# Substitutions in a minibinder for a Vampirovibrio universal stress protein

The target is a universal stress protein from Vampirovibrio.

Target sequence: MRILLPIDGSACSNHTLEWVVQTFNPQSTEYHLLFVIPVLPDLNTVEFDIVEATALLRKARNYLERQHCTVASSDYALGDTVDQICRYADDINADQIVLGSHGRTGLTKLFMGSTSTQVLERSRKPVTIHHPVSASDKTREASHTQEEPLRT

Starting binder: SEEEIERLKDRARRVYRSLGSEERKAYLREMEEALKEKGIKDYEPLKEMFKEEKKKYGDEVSEFLQ

Here is the predicted structure of the unmutated complex.
């Protein structure tokens, strides 16, 4: 199974990496890492954006490989984040895209980021959205203790 | 501009702190190469920031920090 994992170095993105390790069988799953660098009108610092992307991709690859996962590709791309994610998913013939609910500029836990929303709207591949529970949210939810999943 | 340099410093500091020591070594080398290619004395504050972060976290010496 081919999984596209767009990453951006955020806590949400990092929690999504932990979740895929726990969720998918490493013997039958290959991961494809993508970091999208938004194109800006003033590109004086793009070289530093590339160094950052490469460092964060290397960290994510090292984490997955330490967990005995296969990383089949690790790339950065310049451009519109949603376009590049969808294009890369098609190019590798991904079986699904796995995203965190929020990105680097993360909003409140109550709202999905614009990237996740637009990928859901535009992707031709199955999309999985992981919504990690923050430390403060876990504290609040633990104090409630009454939450049970419905079973059918 | 000076504001851009401060934003770059803050972002680079967060990235550096999030990395393990092997990843930090590669990051510093790649950053040094990027700075050399641009011929950048204007980014001297960035070099000083990495020197301070390295002292704090005890990472291996690189040519960038010499």
């Amino acid at each position: 199974m081919r999984i596209l994992l767009p990453i951006d170095g955020s806590a949400c993105s990092n929690h999504t990496l932990e979740w895929v390790v726990q969720t998918f069988n490493p013997q039958s799953t290959e991961y494809h890492l993508l970091f999208v660098i938004p194109v800006l009108p003033d590109l004086n610092t793009v070289e530093f954006d590339i160094v950052e992307a490469t460092a964060l991709l290397r960290k994510a690859r090292n984490y997955l490989e330490r967990q005995h996962c296969t990383v089949a590709s690790s790339d950065y791309a310049l451009g519109d984040t949603v376009d590049q994610i969808c294009r890369y998913a098609d190019d590798i013939n991904a079986d699904q895209i796995v995203l965190g609910s929020h990105g680097r500029t993360g909003l409140t836990k109550l709202f999905m980021g614009s990237t996740s929303t637009q990928v859901l709207e535009r992707s031709r591949k199955p999309v999985t959205i992981h919504h990690p529970v923050s430390a403060s949210d876990k504290t609040r939810e633990a104090s409630h203790t009454q939450e049970e999943p419905l079973r059918t | 501009s000076e504001e851009e340099i401060e934003r770059l410093k803050d972002r680079a500091r967060r990235v550096y702190r999030s990395l393990g020591s092997e990843e930090r070594k590669a990051y510093l080398r790649e950053m040094e190469e990027a700075l050399k290619e641009k011929g950048i004395k204007d980014y001297e504050p960035l070099k000083e920031m990495f020197k301070e972060e390295k002292k704090k976290y005890g990472d291996e010496v690189s040519e960038f920090l010499q």

Every structure and outcome here is a computed view of the interface, and none is a laboratory measurement.

## The binder's second helix and nearby positions

With the binder's glutamate 23 changed to aspartate, predicted binding goes down. In the second helix, Glu23 lies against the target's Arg58 and Lys59, hydrogen-bonds to Asn62 and forms a salt bridge with Arg66. Aspartate keeps only the hydrogen bond. It has the same charge but is one carbon shorter, so reach seems to matter. The starting design remains the parent.

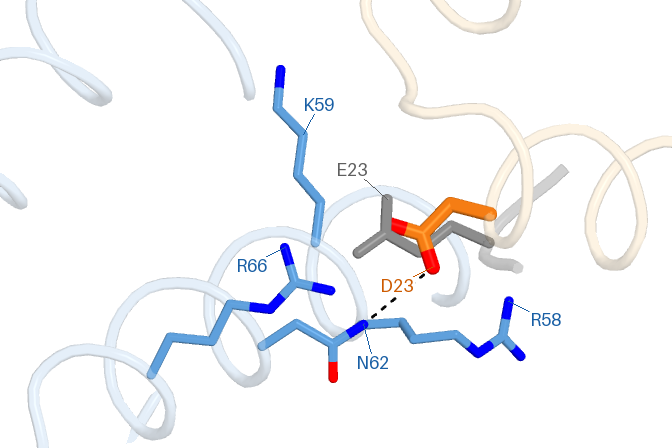
Glutamate 23 to aspartate, with the old side chain in gray, the new one in orange and the target's Arg58, Lys59, Asn62 and Arg66 in blue. In every panel, a dashed line is a polar contact in that particular model; some don't hold up in repeat predictions, and the text doesn't count them.

Following leucine 19 to proline and lysine 38 to leucine, the modelled complex shows severely impaired binding. The binder can no longer be placed reliably. In the parent, its loop residue Leu19 touches the target's Ala55 and Lys59, while Lys38 pairs with Glu47, hydrogen-bonds to the Asn44 backbone and rests on Phe48. Leucine cannot make those polar bonds, and proline may distort the loop. Either could be responsible.

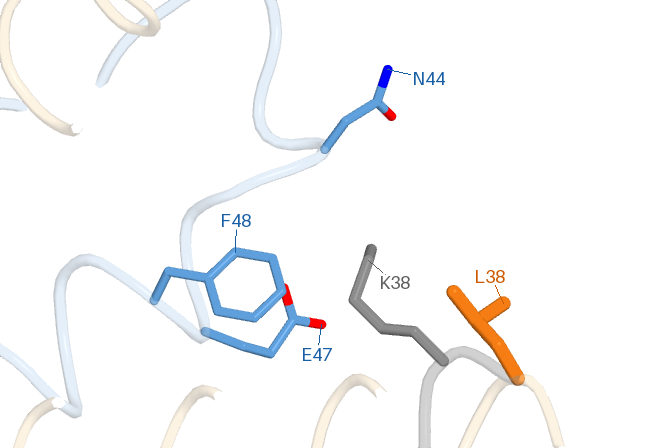
Lysine 38 to leucine, overlaid on the parent's pose near the target's Asn44, Glu47 and Phe48.

Tyrosine 27 to phenylalanine plus glutamate 30 to valine, against the parent: much weaker in the prediction. No dependable pose emerges. The binder's Tyr27 covers the target's Val51 and Ala55, and Glu30 touches Val51 while pairing with Arg58. Phenylalanine preserves the ring, whereas valine removes the charge, making position 30 the likelier but unproven cause.

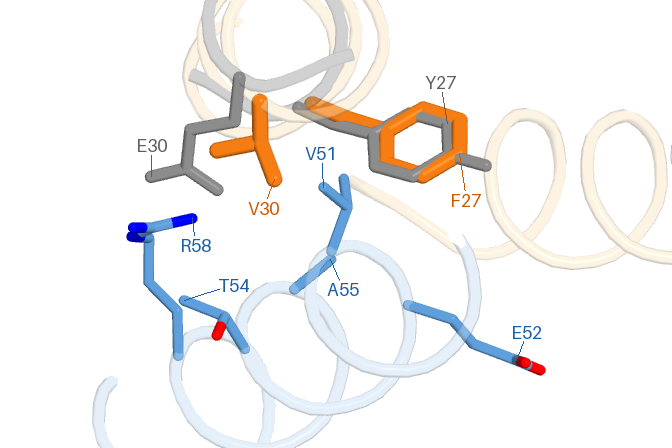
Tyrosine 27 to phenylalanine and glutamate 30 to valine, overlaid on the parent's pose near the target's Val51, Glu52, Ala55 and Arg58.

With arginine 11 to glutamate and glutamate 30 to isoleucine, predicted binding drops sharply. The pose is again uncertain. From the binder's first helix, Arg11 forms salt bridges with the target's Asp49 and Glu52, which a glutamate would probably repel. Isoleucine also removes the acid facing the target's Arg58, and the two effects cannot be separated.

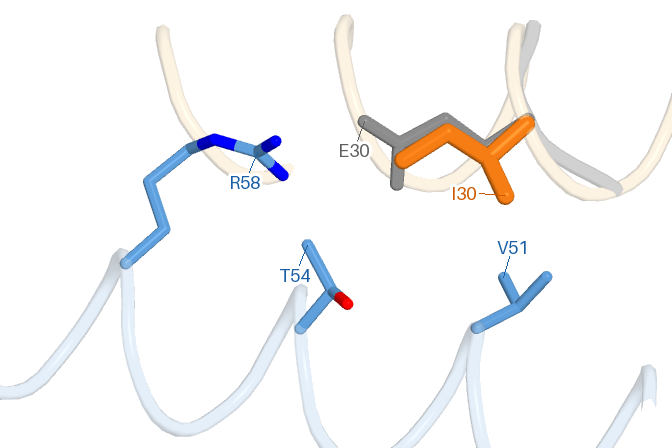
Glutamate 30 to isoleucine, overlaid on the parent's pose near the target's Val51, Thr54 and Arg58.

Following glutamate 30 to aspartate and glutamate 37 to arginine, the complex shows improved predicted binding. The binder's Asp30 retains the contact with the target's Val51 and the salt bridge to Arg58. Position 37, previously without a stable partner, now forms a salt bridge with the target's Glu47. That new pairing is a plausible explanation, though neither substitution is tested alone. Both carry forward into the new parent.

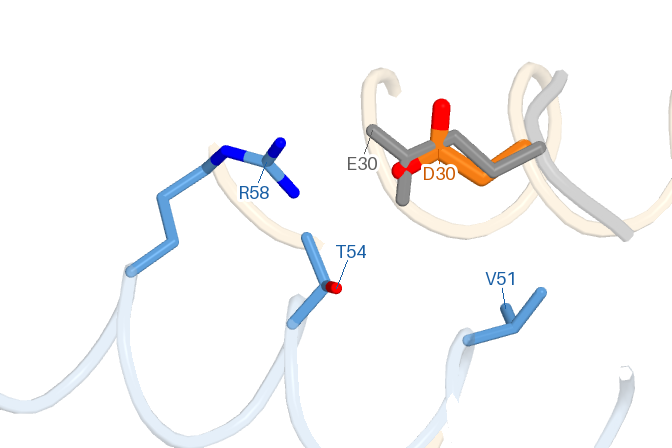
Glutamate 30 to aspartate, beside the target's Val51, Thr54 and Arg58.

## Around the target's Phe48 and Val51

Leucine 46 to phenylalanine, compared with the parent, is predicted to be weaker. In the binder's third helix, Leu46 only grazes the target's Phe48, and phenylalanine makes no lasting contact at all. The rigid ring may fit poorly here, although so small a lost contact explains little.

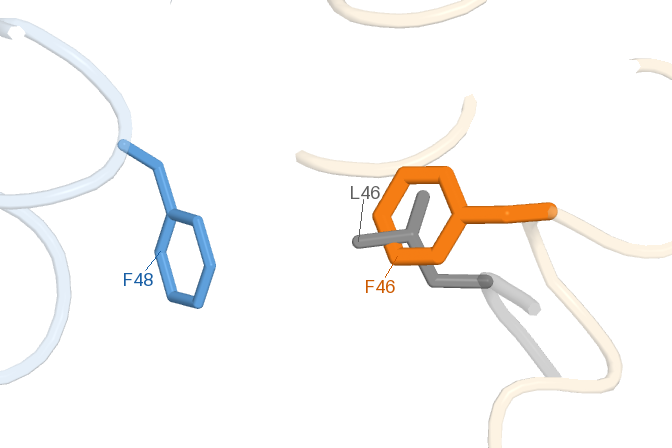
Leucine 46 to phenylalanine, near the target's Phe48.

With alanine 34 to valine, predicted binding goes up. The binder's Ala34 touches the target's Phe48, and valine extends that contact to Glu47. The binder's Leu46 also settles against Phe48. A modestly larger hydrophobic side chain appears to fill spare room and tighten the cluster around the ring. This variant becomes the parent.

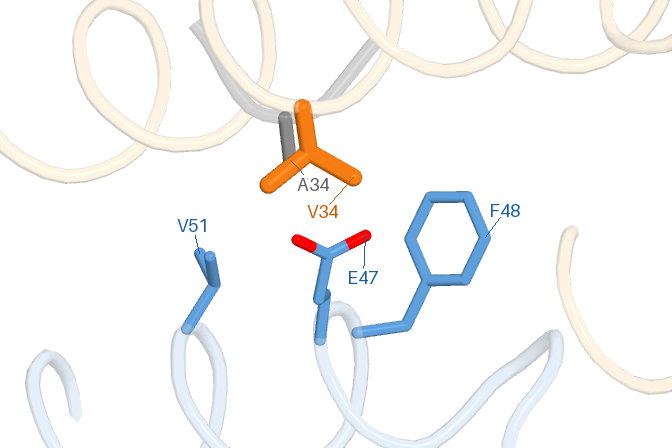
Alanine 34 to valine, beside the target's Glu47, Phe48 and Val51.

Following tyrosine 27 to arginine and lysine 38 to glutamate, the modelled complex shows greatly impaired binding. It has no well-defined arrangement. Arginine brings a charge to the target's nonpolar Val51 and Ala55, where the binder had a ring. Glutamate puts an acid opposite the target's Glu47, formerly the partner of Lys38. Both are plausible mismatches.

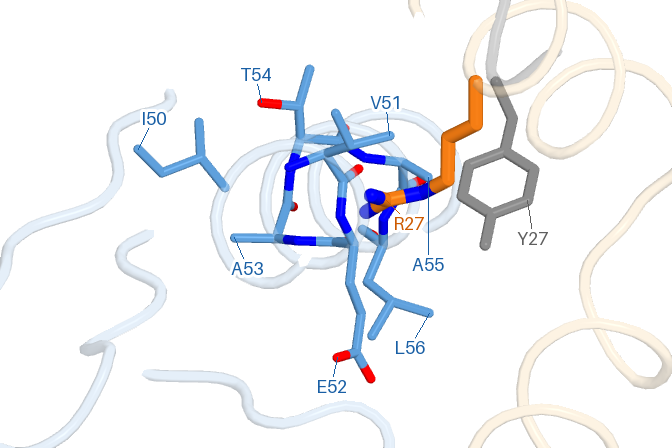
Tyrosine 27 to arginine, overlaid on the parent's pose along the target's Ile50 to Leu56.

Tyrosine 27 to glutamine plus tyrosine 43 to histidine, against the parent: predicted to be far weaker. The binder's position becomes uncertain. Glutamine offers less nonpolar surface to the target's Val51 and Ala55. In the binder's third helix, histidine replaces the ring that touches the target's Phe48 with a smaller, more polar one. Either patch may suffer.

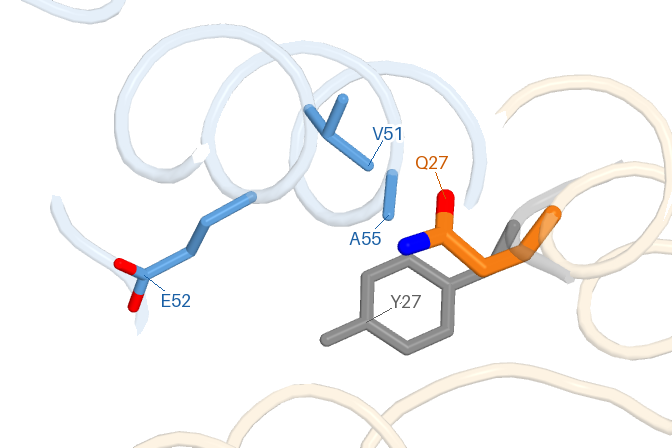
Tyrosine 27 to glutamine, overlaid on the parent's pose near the target's Val51, Glu52 and Ala55.

With tyrosine 43 to glutamate and leucine 46 to valine, computed binding falls steeply. Both binder positions lose the target's Phe48. Instead, the binder's Phe64 meets the target's Asn14 and His15, and its Leu65 meets the target's Tyr63. This suggests that the binder shifts to another site once a charge and a shorter side chain disrupt the hydrophobic cluster.

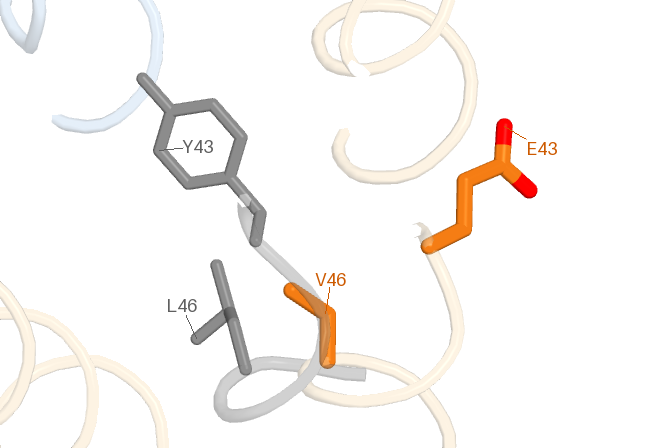
Tyrosine 43 to glutamate and leucine 46 to valine, with the parent overlaid on the new pose and no target residue near enough to draw.

Following arginine 11 to tyrosine and tyrosine 43 to histidine, predicted binding is heavily impaired. No pose can be trusted. Tyrosine cannot replace the binder's salt bridges to the target's Asp49 and Glu52, and histidine again offers Phe48 a more polar neighbor. The share due to each is unknown.

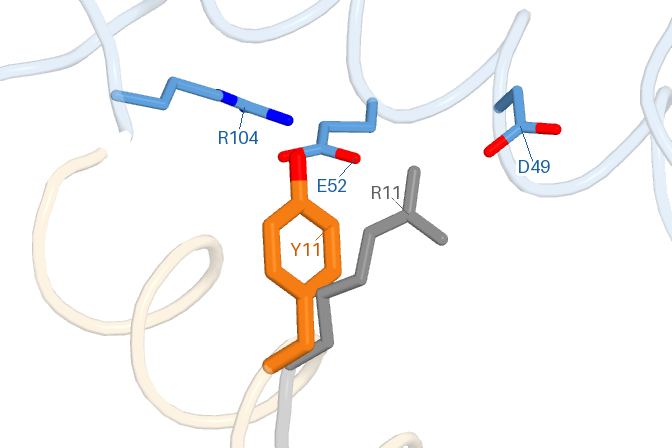
Arginine 11 to tyrosine, overlaid on the parent's pose near the target's Asp49, Glu52 and Arg104.

Leucine 46 to phenylalanine, now against the parent carrying Val34: weaker in the prediction. Position 46 loses the target's Phe48, as does the binder's Tyr43, and its Met31 leaves the target's Val51. New contacts from the binder's Ile40 to Phe48 and Lys38 to Asn44 apparently do not compensate. The ring seems to unsettle its neighbors.

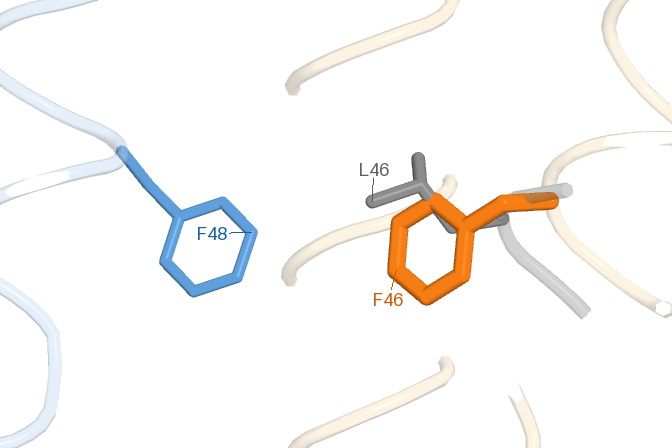
Leucine 46 to phenylalanine in the Val34 parent, near the target's Phe48.

With leucine 46 to tyrosine, predicted binding goes down. Tyrosine does keep contact with the target's Phe48, and the binder's Arg11 now rests on the target's Glu52, but the binder's Leu8 loses Phe48. Together with the phenylalanine variants, this suggests that an aromatic side chain is too bulky here.

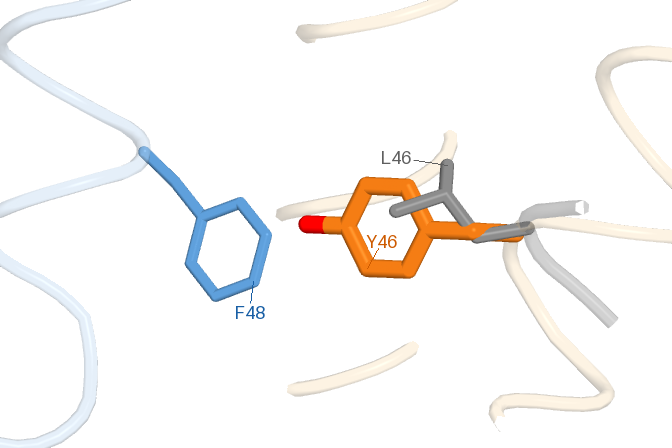
Leucine 46 to tyrosine, beside the target's Phe48.

## The binder's first helix and its partners in the second

Following arginine 11 to methionine and leucine 19 to lysine, the modelled complex shows much poorer binding. The docking is unreliable. Methionine is long and flexible like arginine but has no charge for the target's Asp49 and Glu52. Lysine puts a positive charge where the binder's Leu19 touched the target's Ala55 and Lys59, possibly repelling the latter. Either could contribute.

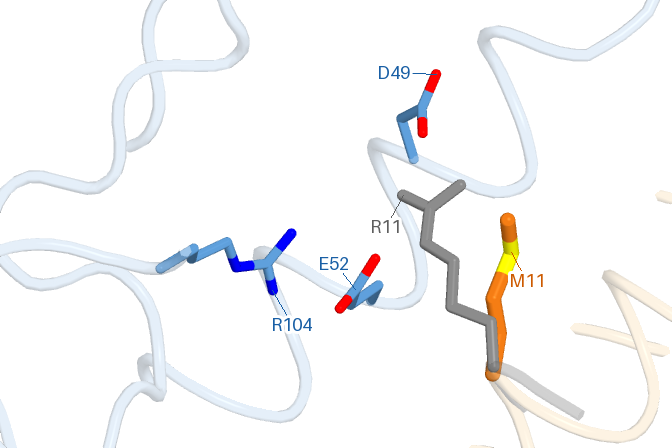
Arginine 11 to methionine, overlaid on the parent's pose near the target's Asp49, Glu52 and Arg104.

Leucine 8 to valine plus serine 18 to aspartate is predicted to be weaker than the parent. The binder's Val8 keeps the target's Phe48 and adds Thr45. Its Asp18 keeps the backbone hydrogen bond to the target's Lys59 and adds a salt bridge. These contacts do not explain the decline, and they show that an extra salt bridge is no guarantee of improvement.

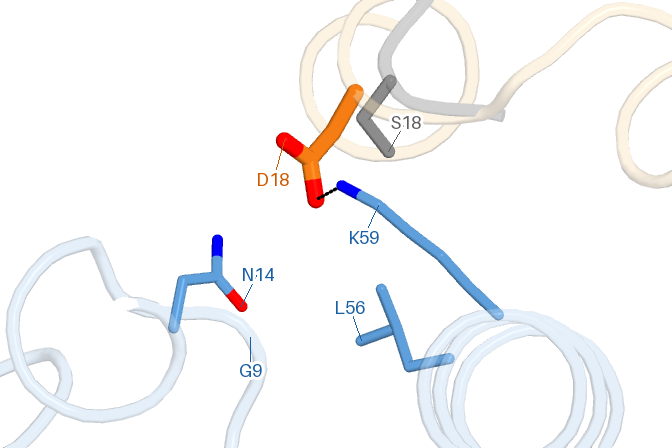
Serine 18 to aspartate, near the target's Gly9, Asn14, Leu56 and Lys59.

With valine 15 to histidine, predicted binding drops sharply. The binder no longer adopts a convincing pose. Its Val15 sits against the target's Glu52, and a larger, polar ring probably cannot fit that space. As the only substitution, it marks position 15 as sensitive.

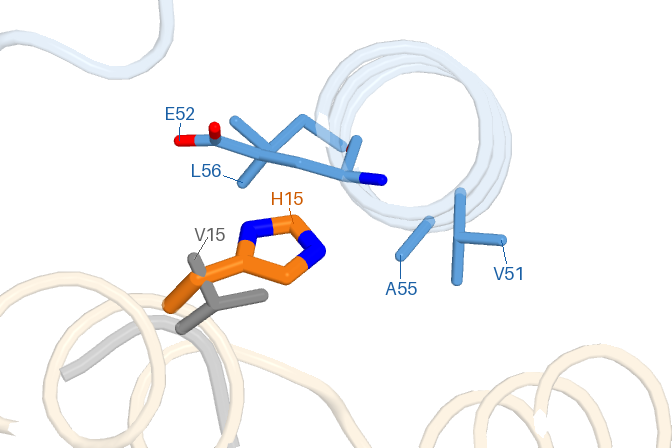
Valine 15 to histidine, overlaid on the parent's pose near the target's Val51, Glu52, Ala55 and Leu56.

Following leucine 35 to glutamine and lysine 38 to glycine, predicted binding is impaired. Both binder positions leave the target's Phe48, and glycine also gives up the bonds to Asn44 and Glu47. The binder's Val34 and Tyr43 lose Phe48 too, while its Arg11 and Ala12 gain it and Leu8 reaches the target's Thr45. The contact seems to slide toward the first helix without recovering what is lost.

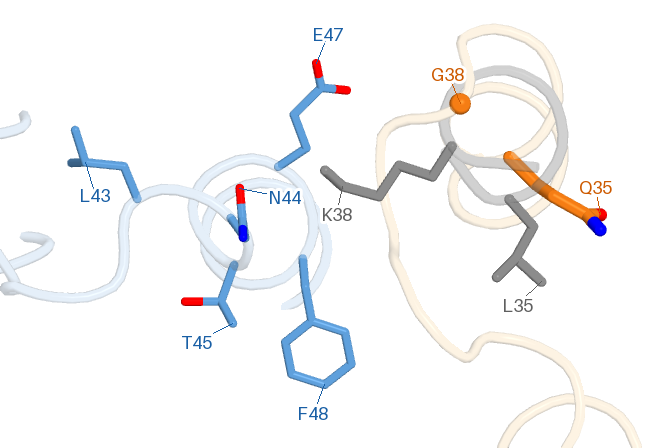
Leucine 35 to glutamine and lysine 38 to glycine, near the target's Leu43, Asn44, Thr45, Glu47 and Phe48.

Isoleucine 5 to valine plus tyrosine 27 to phenylalanine, against the parent: stronger in the prediction. Binder position 5 has no stable target contact before or after. Phe27 keeps the target's Val51 and Ala55 and adds Glu52. The binder's Leu8, Arg11 and Val15 also gain packing against the target's Thr45, Glu52 and Leu56, respectively. Losing the hydroxyl may let the ring sit closer, though Val5 could help indirectly. The result also points to Val30 as the problem in the earlier Phe27 variant. Both substitutions are kept.

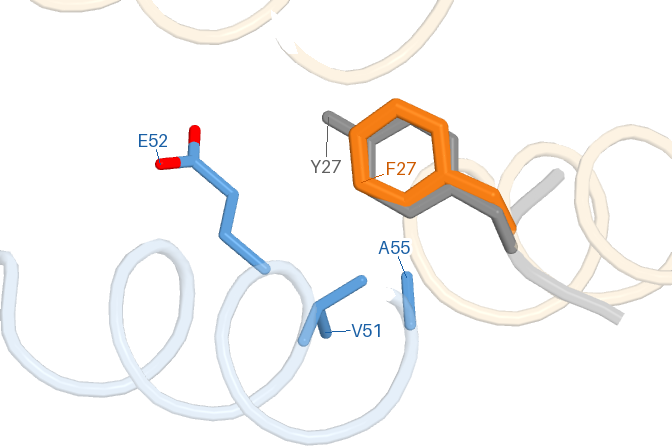
Tyrosine 27 to phenylalanine, beside the target's Val51, Glu52 and Ala55.

## What the target asks of a binder

The best design carries Val5, Phe27, Asp30, Val34 and Arg37. It has a confidently modelled interface and is predicted to bind far better than the start.

Final binder: SEEEVERLKDRARRVYRSLGSEERKAFLRDMEEVLKRKGIKDYEPLKEMFKEEKKKYGDEVSEFLQ

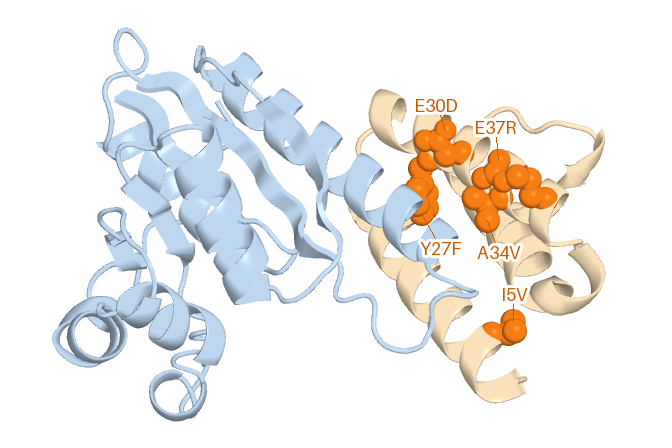
The final complex, with the target in pale blue, the binder in pale orange and the side chains that differ from the start as orange spheres.

The predictions favor a close hydrophobic fit around the target's Phe48, supplied by the binder's Leu8, Met31, Val34, Leu35, Tyr43 and Leu46. Valine does better than alanine at 34, and leucine better than an aromatic ring at 46. Further along the target's helix, they favor a ring at binder position 27 over Val51 and Ala55, compact Val15 against Glu52 and Leu56, and Leu19 against Ala55 and Lys59.

Around this core, they favor the binder's Arg11 opposite the target's Asp49 and Glu52, and its Arg37 and Lys38 opposite Glu47. Binder position 23 does better with glutamate's reach toward the target's Arg58, Lys59 and Asn62. Position 30 appears to prefer an acid, although its salt bridge to Arg58 is absent from the final model.

The predictions argue against added bulk at binder positions 15 and 46, polar replacements for the residues covering the target's Phe48 and Val51, and loss of positive charge at binder positions 11 and 38. The last two cautions rest largely on paired substitutions, so they are less certain for any single position.